The binder covers a largely helical surface of its target, a bacterial PIN domain-containing protein, along with neighbouring loops and strand residues. This surface mixes nonpolar side chains with charged and polar ones. The binder is a 117-residue nanobody, whose three variable loops are called CDR1, CDR2 and CDR3. Every structure and binding outcome here comes from computation, not from experiment.

Target sequence: MPLYVLDTDHLSLLQRGNETIGTHLITVSPREIAITVVSLEEQLRGWLAVINKATTSEQRIKAYYRLKEITQGFSELNILDYNQQADKLFEQFRKEKIRIGTQDLRIACIVLAHNGVLLTRNLRDFSQVLGLQTQDWSV

Starting nanobody: QVQLQESGGGLVQAGGSLRLSCKASGIDVRKYAMTWYRQAPGKERELVALIFPFDVAHTVDSVKGRFTISRDNVQNTVYLEMNNLKPEDTAVYYCNAVSQRRGIDYWGQGTQVTVSS

The predicted pose of the binder on its target:
């Protein structure tokens, strides 16, 4: 069974209740769904920024609650490692003239290293990554 | 020692309502992908509804608008609210919890739902 790996954008859409992604999600087992450690990093960075910008008691309380929720909500999910194979692929692709952001390339390399299918809205950019299978579950 | 215990099934007339409960012990339902499946006689088990962490909930098209999955973190229980029941909803309903990190599933024993015309 293929492993379906949400990019950061798909993860955010799912967390906000995107119905189209949800419709696709129920066609597979939850066992087949993963995210990468890079997407976790990006979500944590976002919430740290929200905490730093909070100026009211309400904003601070909510921001810390969301940070705690992220750590609890991901504890039993499949978070794919940035392993040695992913790093090797990243260094190889970085020497090529691929026009994709550094973090997106790390995500792609993790997905390749785990033989997954990347779920993304950015099919054009990721088509530059040879061997990467992609789908867009937002449609 | 993980246990999932379904309850709330029974016999109901078409158009009626039931609420199924899945009481968990040995796991924290907040952290798991929790799923309701059903299996009608002579058919394969099929997914009905799921709820991920952060209360991200979805149902299949055949029950959309009629069934709602929810979670009570204090009671460590997952619910399936079933409204406007139809005879084709007749099945054994199973609760499932998935740990993707550990690659294991937990299943309840099932609860029978029978919808009479």
């Amino acid at each position: 069974m293929p492993l379906y790996v949400l990019d950061t954008d798909h993860l955010s859409l799912l967390q906000r209740g995107n119905e189209t992604i949800g419709t696709h999600l129920i066609t597979v087992s939850p066992r087949e769904i993963a995210i990468t450690v890079v997407s976790l990093e990006e979500q944590l960075r976002g919430w740290l920024a929200v905490i730093n910008k909070a100026t009211t008691s309400e904003q601070r309380i909510k921001a810390y609650y969301r940070l705690k929720e992220i750590t609890q909500g991901f504890s039993e999910l499949n978070i794919l490692d940035y392993n040695q194979q992913a790093d090797k692929l990243f260094e190889q692709f970085r020497k090529e003239k691929i026009r994709i952001g550094t973090q997106d390339l790390r995500i792609a390399c993790i997905v390749l290293a785990h033989n997954g299918v990347l779920l993304t809205r950015n099919l054009r950019d990721f088509s530059q990554v040879l061997g990467l299978q992609t789908q867009d579950w937002s449609v | 020692q993980v246990q999932l215990q379904e309850s709330g099934g029974g016999l109901v007339q078409a158009g009626g309502s039931l609420r199924l409960s899945c009481k968990a012990s040995g796991i924290d339902v907040r952290k798991y992908a929790m799923t309701w499946y059903r299996q009608a006689p002579g058919k394969e088990r099929e997914l009905v509804a799921l709820i991920f962490p952060f209360d991200v909930a979805h149902t299949v098209d055949s029950v959309k608008g009629r069934f709602t999955i929810s979670r009570d973190n204090v009671q460590n229980t997952v619910y399936l609210e079933m409204n406007n029941l139809k005879p084709e909803d007749t099945a054994v309903y199973y609760c499932n919890a998935v740990s993707q990190r550990r690659g294991i599933d937990y299943w309840g024993q099932g609860t029978q739902v029978t919808v009479s015309s």

Numbering runs sequentially along each chain and follows no antibody scheme. All mutations are in the binder, and each trial is made on, and compared with, the running best.

## Trial 1: G103N

Q: In CDR3, G103 only grazes target R31. How would you characterise the impact of G103N on the bound state?

A: The modelled bound state is essentially unaltered, so the starting design remains the running best. N103 hydrogen-bonds to target R31, perhaps gaining little over the bonds both could make with water.

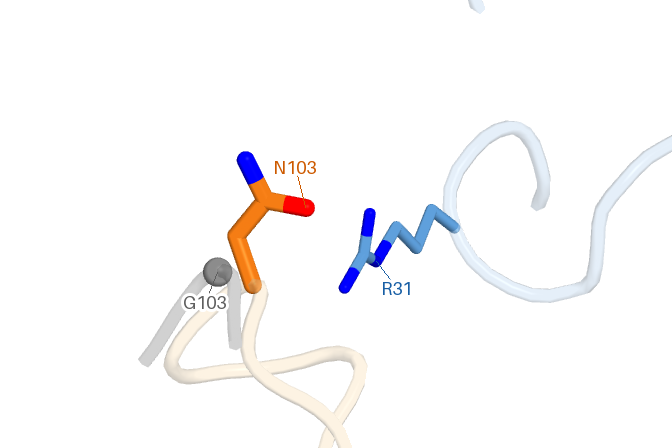
G103N beside target R31, with the old side chain in gray, the new one in orange and the target in blue. Dashes in these pictures mark polar contacts in a single prediction; the discussion ignores those that don't recur across predictions.

## Trial 2: D105A

Q: D105, also in CDR3, lies against target R31 and forms a salt bridge with it. Does D105A weaken binding?

A: Yes, it is predicted to, and D105 stays. Alanine makes no lasting target contact, which suggests that the charge pairing is useful.

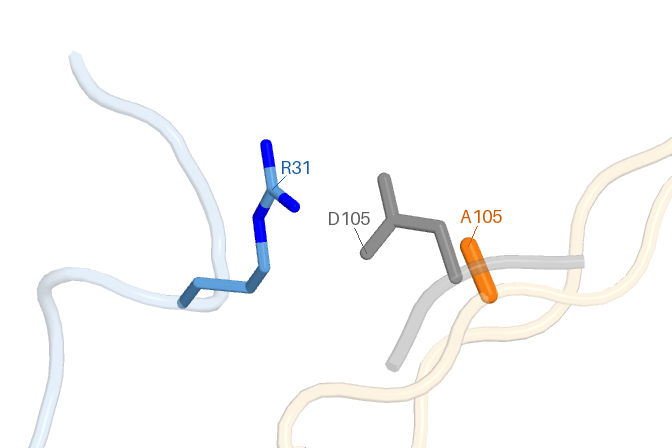
D105A beside target R31.

## Trial 3: T59L+G103D+D105W

Q: T59 in CDR2 brushes target I26, while CDR3's G103 grazes target R31 and D105 pairs with its charge. True or false: T59L+G103D+D105W makes the nanobody a weaker binder.

A: True, predicted binding is far weaker, and the set is dropped. L59 still only brushes target I26. D103 takes over the salt bridge to target R31 and W105 rests against that arginine, while binder P53 loses target L77. A relocated bridge may be a poor substitute, but the mutations' effects cannot be separated.

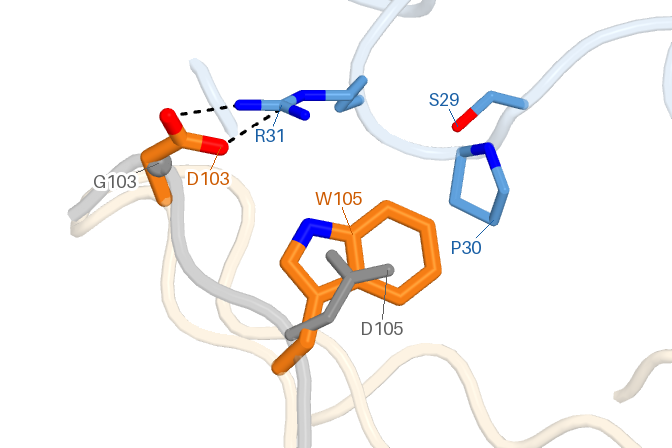
D105W and G103D with target S29, P30 and R31.

## Trial 4: Y32N+F52G+Q100N

Q: Y32 in CDR1 touches target E76, and F52 in CDR2 covers target L25 and P30. Q100 in CDR3 hydrogen-bonds to the target backbone at P30, I33 and E76. If you tried Y32N+F52G+Q100N, what would you anticipate for binding?

A: A steep predicted decline, so none is kept. No reliable bound arrangement emerges, leaving the new contacts unknown. Removing two aromatic rings while shortening the glutamine plausibly takes away too much support.

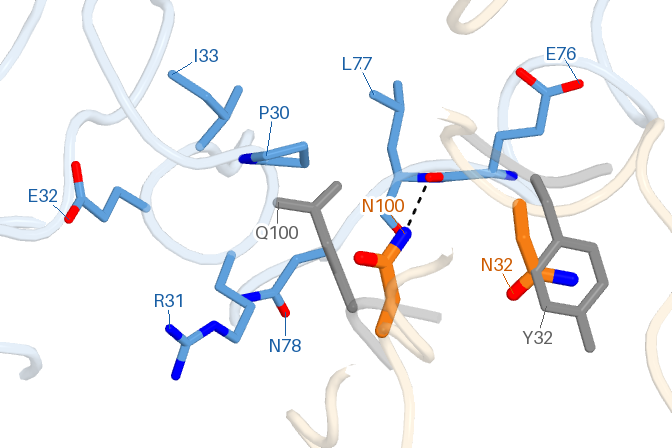
Q100N and Y32N with target residues including P30, I33, E76 and L77.

## Trial 5: R30N+K31D+L50A

Q: In CDR1, R30 skims target Q72 and K31 leans on target E76. L50 in CDR2 meets target I26. Briefly: R30N+K31D+L50A and binding?

A: The set impairs predicted binding and is discarded. N30 has no stable contact, D31 and A50 make only glancing ones, and binder P53 loses target L77. An acid near target E76 and a smaller side chain by target I26 could both contribute.

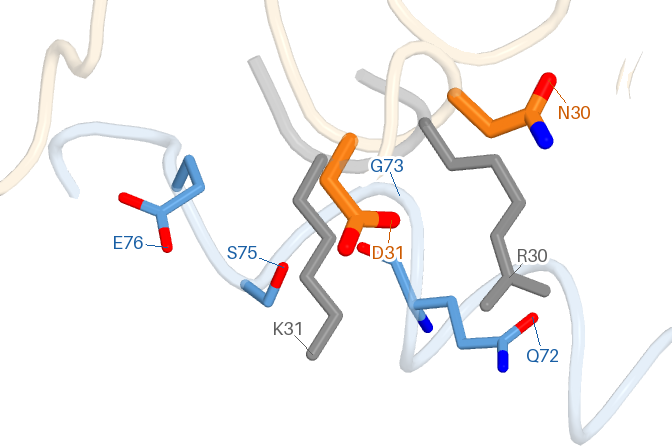
K31D and R30N with target Q72, G73, S75 and E76.

## Trial 6: R30L

Q: R30 in CDR1 only just reaches target Q72. How would you characterise the impact of R30L on the bound state?

A: Its computed stability is about the same, and R30 stays. L30 lies against target E69 and Q72. Binder F54 gains target L11 and a hydrogen bond to Q15 but loses G73, and binder D55 pairs with target R66. The added contacts bring no clear benefit.

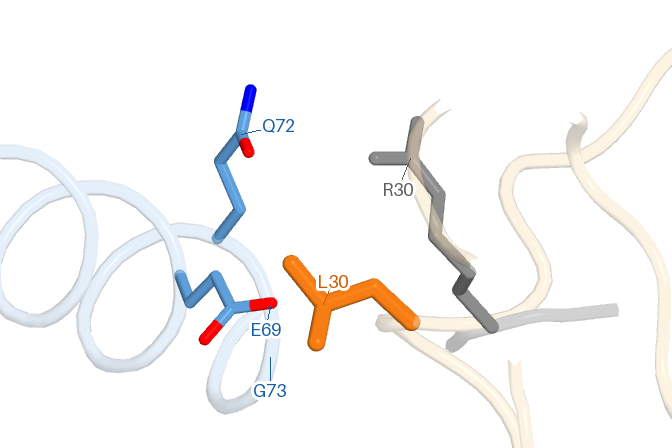
R30L with target E69, Q72 and G73.

## Trial 7: G103T

Q: G103 in CDR3 has only marginal contact with target R31. Does G103T weaken binding?

A: Yes, in the prediction it does, so glycine stays. T103 still hardly reaches target R31. Binder R102 gains a backbone hydrogen bond to that arginine, but binder P53 loses target L77 and binder D55 approaches the like-charged target E69. Threonine branches closer to the backbone than the tolerated asparagine and may disturb the loop.

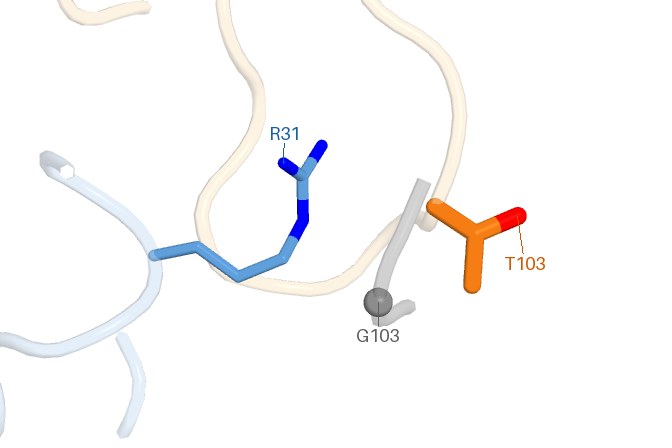
G103T beside target R31.

## Trial 8: F52Y

Q: F52 in CDR2 sits on target L25 and P30. True or false: F52Y makes the nanobody a weaker binder.

A: False, it is predicted to bind more strongly, and F52Y joins the running best. Tyrosine keeps the aromatic ring and both partners, while binder V56 loses target Q15. These contacts do not explain why the added hydroxyl helps.

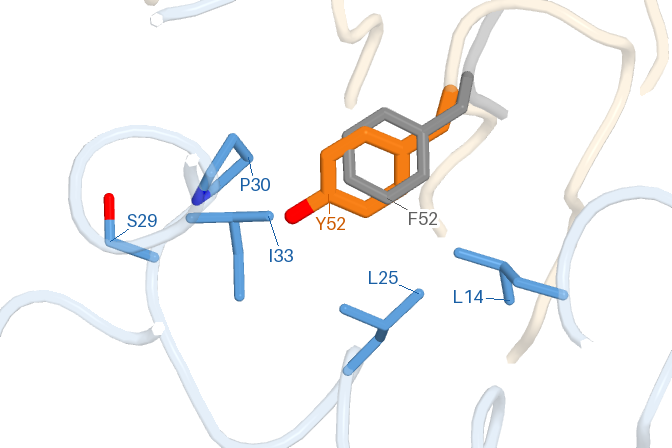
F52Y with target L14, L25, S29, P30 and I33.

## Trial 9: Y32R+T35R+V98A

Q: In CDR1, Y32 rests on target E76 and T35 skims target P30, which V98 in CDR3 also contacts. If you tried Y32R+T35R+V98A, what outcome would you anticipate?

A: A large decline in predicted binding, and the set is dropped. R32 scarcely reaches target E76 despite its opposite charge, R35 meets target P30, and A98 loses steady contact. Binder Q100 loses its hydrogen bonds to target I33 and E76, and binder P53 loses target L77. Together the mutations may unseat CDR3.

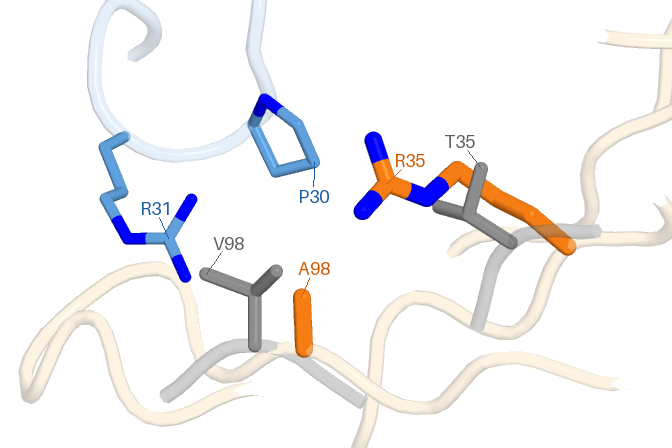
V98A and T35R with target P30 and R31.

## Trial 10: Q100T

Q: Q100 in CDR3 touches target P30 and L77. Its side chain bonds to the target backbone at P30 and I33, and its main chain at E76. Briefly: Q100T and binding?

A: It impairs modelled binding, so Q100 stays. T100 retains the packing and bonds to the target backbone at E76 and N78, but no longer at P30 or I33. Binder P53 also loses target L77. Threonine is probably too short to span this site.

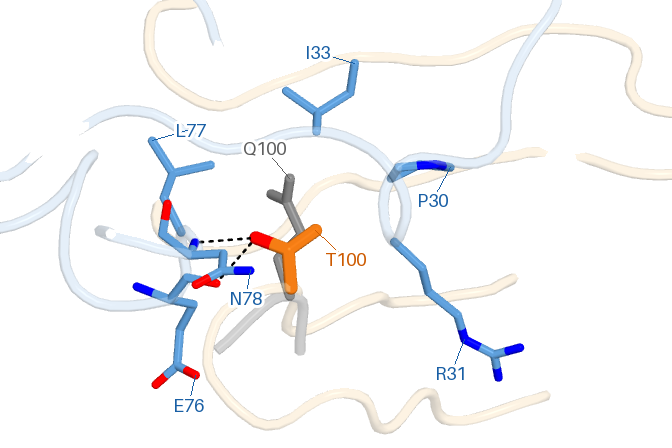
Q100T with target P30, R31, I33, E76, L77 and N78.

## Trial 11: K31S

Q: K31 in CDR1 lies along target Q72 and E76. How would you characterise the impact of K31S on the bound state?

A: The modelled bound state is stabilised, and K31S is carried forward with F52Y. S31 still touches target E76 and hydrogen-bonds to target S75 and the backbone of Q72. Binder R30 also settles against target Q72. A short hydroxyl side chain seems to fit here better than a long, flexible lysine.

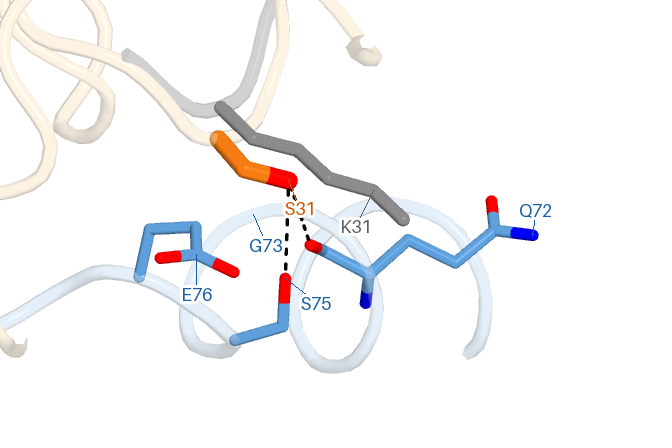
K31S with target Q72, G73, S75 and E76.

## Trial 12: S99N+R101K+D105W

Q: In CDR3, S99 hydrogen-bonds to target E76. R101 forms a salt bridge with that glutamate and bonds to the target backbone at S75 and E76, while D105 pairs with target R31. Does S99N+R101K+D105W weaken binding?

A: Yes, predicted binding falls sharply, and the running best stands. The nanobody cannot be placed with confidence, so its new contacts are unknown. Lysine keeps the charge but lacks arginine's hydrogen-bonding geometry, and tryptophan cannot form a salt bridge, so several polar links may fail together.

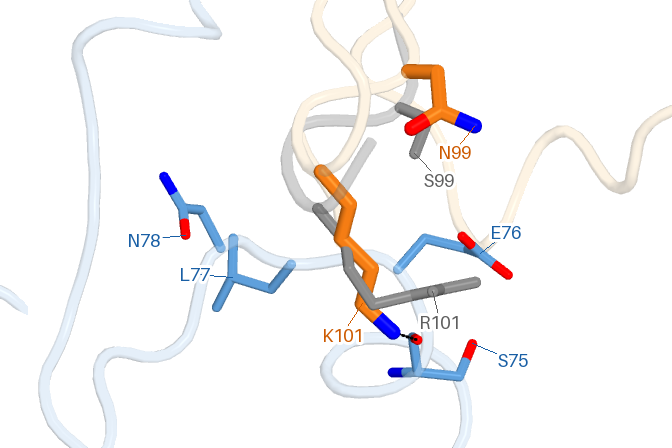
R101K and S99N with target S75, E76, L77 and N78.

## Trial 13: Y32L+P53L+D55T

Q: Y32 in CDR1 contacts target E76. In CDR2, P53 sits on target G73 and L77, and D55 has no lasting partner. True or false: Y32L+P53L+D55T makes the nanobody a weaker binder.

A: True, it is predicted to be much weaker, and none is kept. L32 still meets target E76, L53 touches target L14 and L77, and T55 bonds to the backbone of target Q15. Binder S31 loses its bond to target Q72. The contacts hardly explain so large a fall, though losing proline's rigidity might contribute.

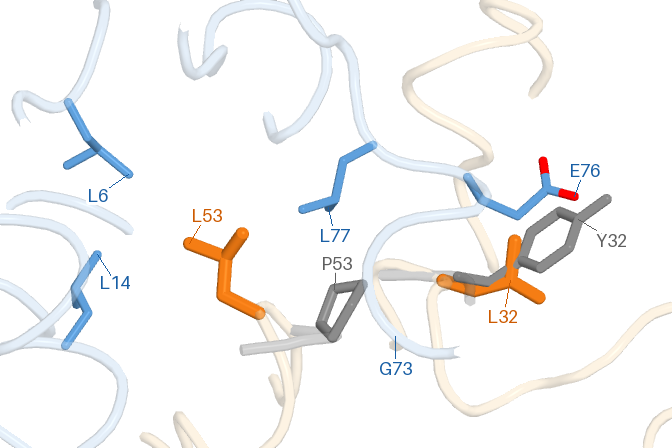
P53L and Y32L with target L6, L14, G73, E76 and L77.

## Trial 14: D55R+H58L+G103N

Q: In CDR2, D55 has no stable contact and H58 lies on target G22, T23 and I26. G103 in CDR3 now has a backbone hydrogen bond to target R31. If you tried D55R+H58L+G103N, what would you anticipate?

A: An improvement in predicted binding, and all three enter the running best. R55 forms a salt bridge with target E69, despite the like-charged target R66 nearby. L58 covers target G22, L25 and I26, a nonpolar patch that should suit leucine. N103 adds a hydrogen bond to target R31. G103N alone is neutral in the starting design, which hints at the CDR2 pair, but neither of those is isolated.

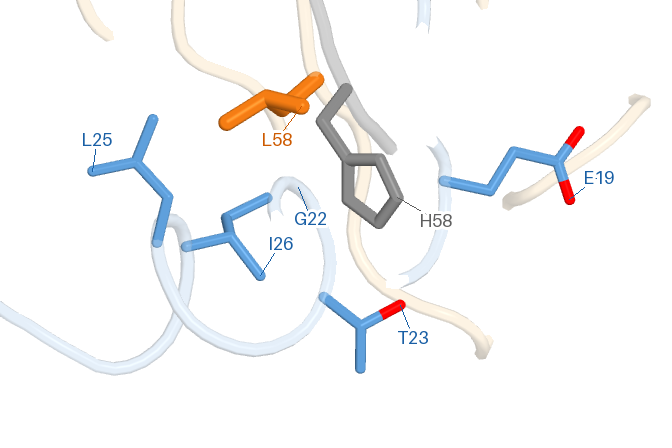
H58L with target E19, G22, T23, L25 and I26.

## Trial 15: S31R+R55I+L58V

Q: S31 in CDR1 now rests on target G73 and E76. In CDR2, R55 pairs with target E69 and L58 covers target G22, L25 and I26. Briefly: S31R+R55I+L58V and binding?

A: The set greatly impairs computed binding and is discarded. R31 of the binder touches target Q72 and E76 and bonds to S75, but binder R30 loses target Q72 and G73. I55 gives up the salt bridge and meets target L14, and V58 no longer reaches target L25. Any of these losses could contribute.

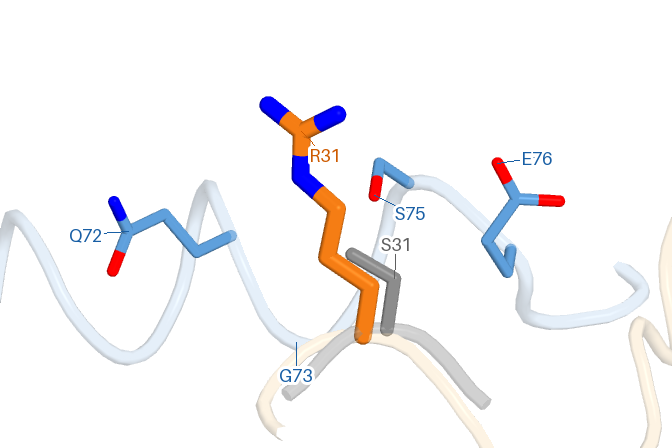
S31R with target Q72, G73, S75 and E76.

## Trial 16: L58M

Q: L58 in CDR2 nestles against target G22, L25 and I26. How would you characterise the impact of L58M on the bound state?

A: The modelled bound state is destabilised, so L58 stays. Methionine touches the same residues, leaving the decline unexplained by contacts alone. Its more flexible chain may be costlier to hold in place.

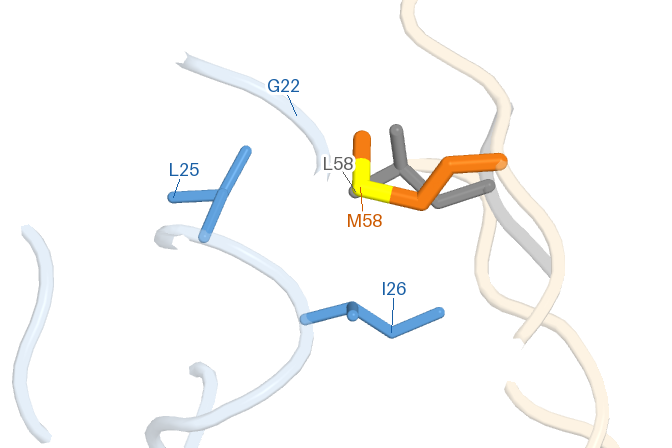
L58M with target G22, L25 and I26.

## What this target wants

The overall best design carries K31S+F52Y+D55R+H58L+G103N. It is predicted to bind far better than the start, with a confidently modelled interface.

Final nanobody: QVQLQESGGGLVQAGGSLRLSCKASGIDVRSYAMTWYRQAPGKERELVALIYPFRVALTVDSVKGRFTISRDNVQNTVYLEMNNLKPEDTAVYYCNAVSQRRNIDYWGQGTQVTVSS

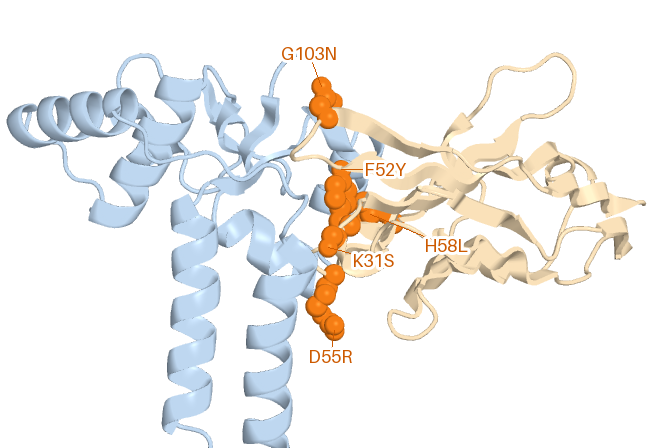
The whole final complex, with the target in pale blue, the binder in pale orange and the side chains that differ from the start as orange spheres.

In CDR3, the predictions favor a polar network: a glutamine at 100 long enough to reach the target backbone at P30 and I33, and an acid at 105 facing target R31. Single mutations support both. Binder S99 and R101 hold target E76, though they are tested only within a group.

In CDR2, they favor tyrosine over phenylalanine at 52, against target L25 and P30, and leucine over methionine at 58, against target G22, L25 and I26. Grouped mutations suggest, less firmly, proline at 53 by target L77 and arginine at 55 by target E69. In CDR1, they favor a small, polar serine at 31.

The predictions argue against shortening binder Q100, removing the charge at 105 or placing threonine at 103. They also advise caution with changes that pull binder P53 off target L77, a loss shared by several declines. An extra hydrogen bond or packing contact does not by itself ensure better predicted binding.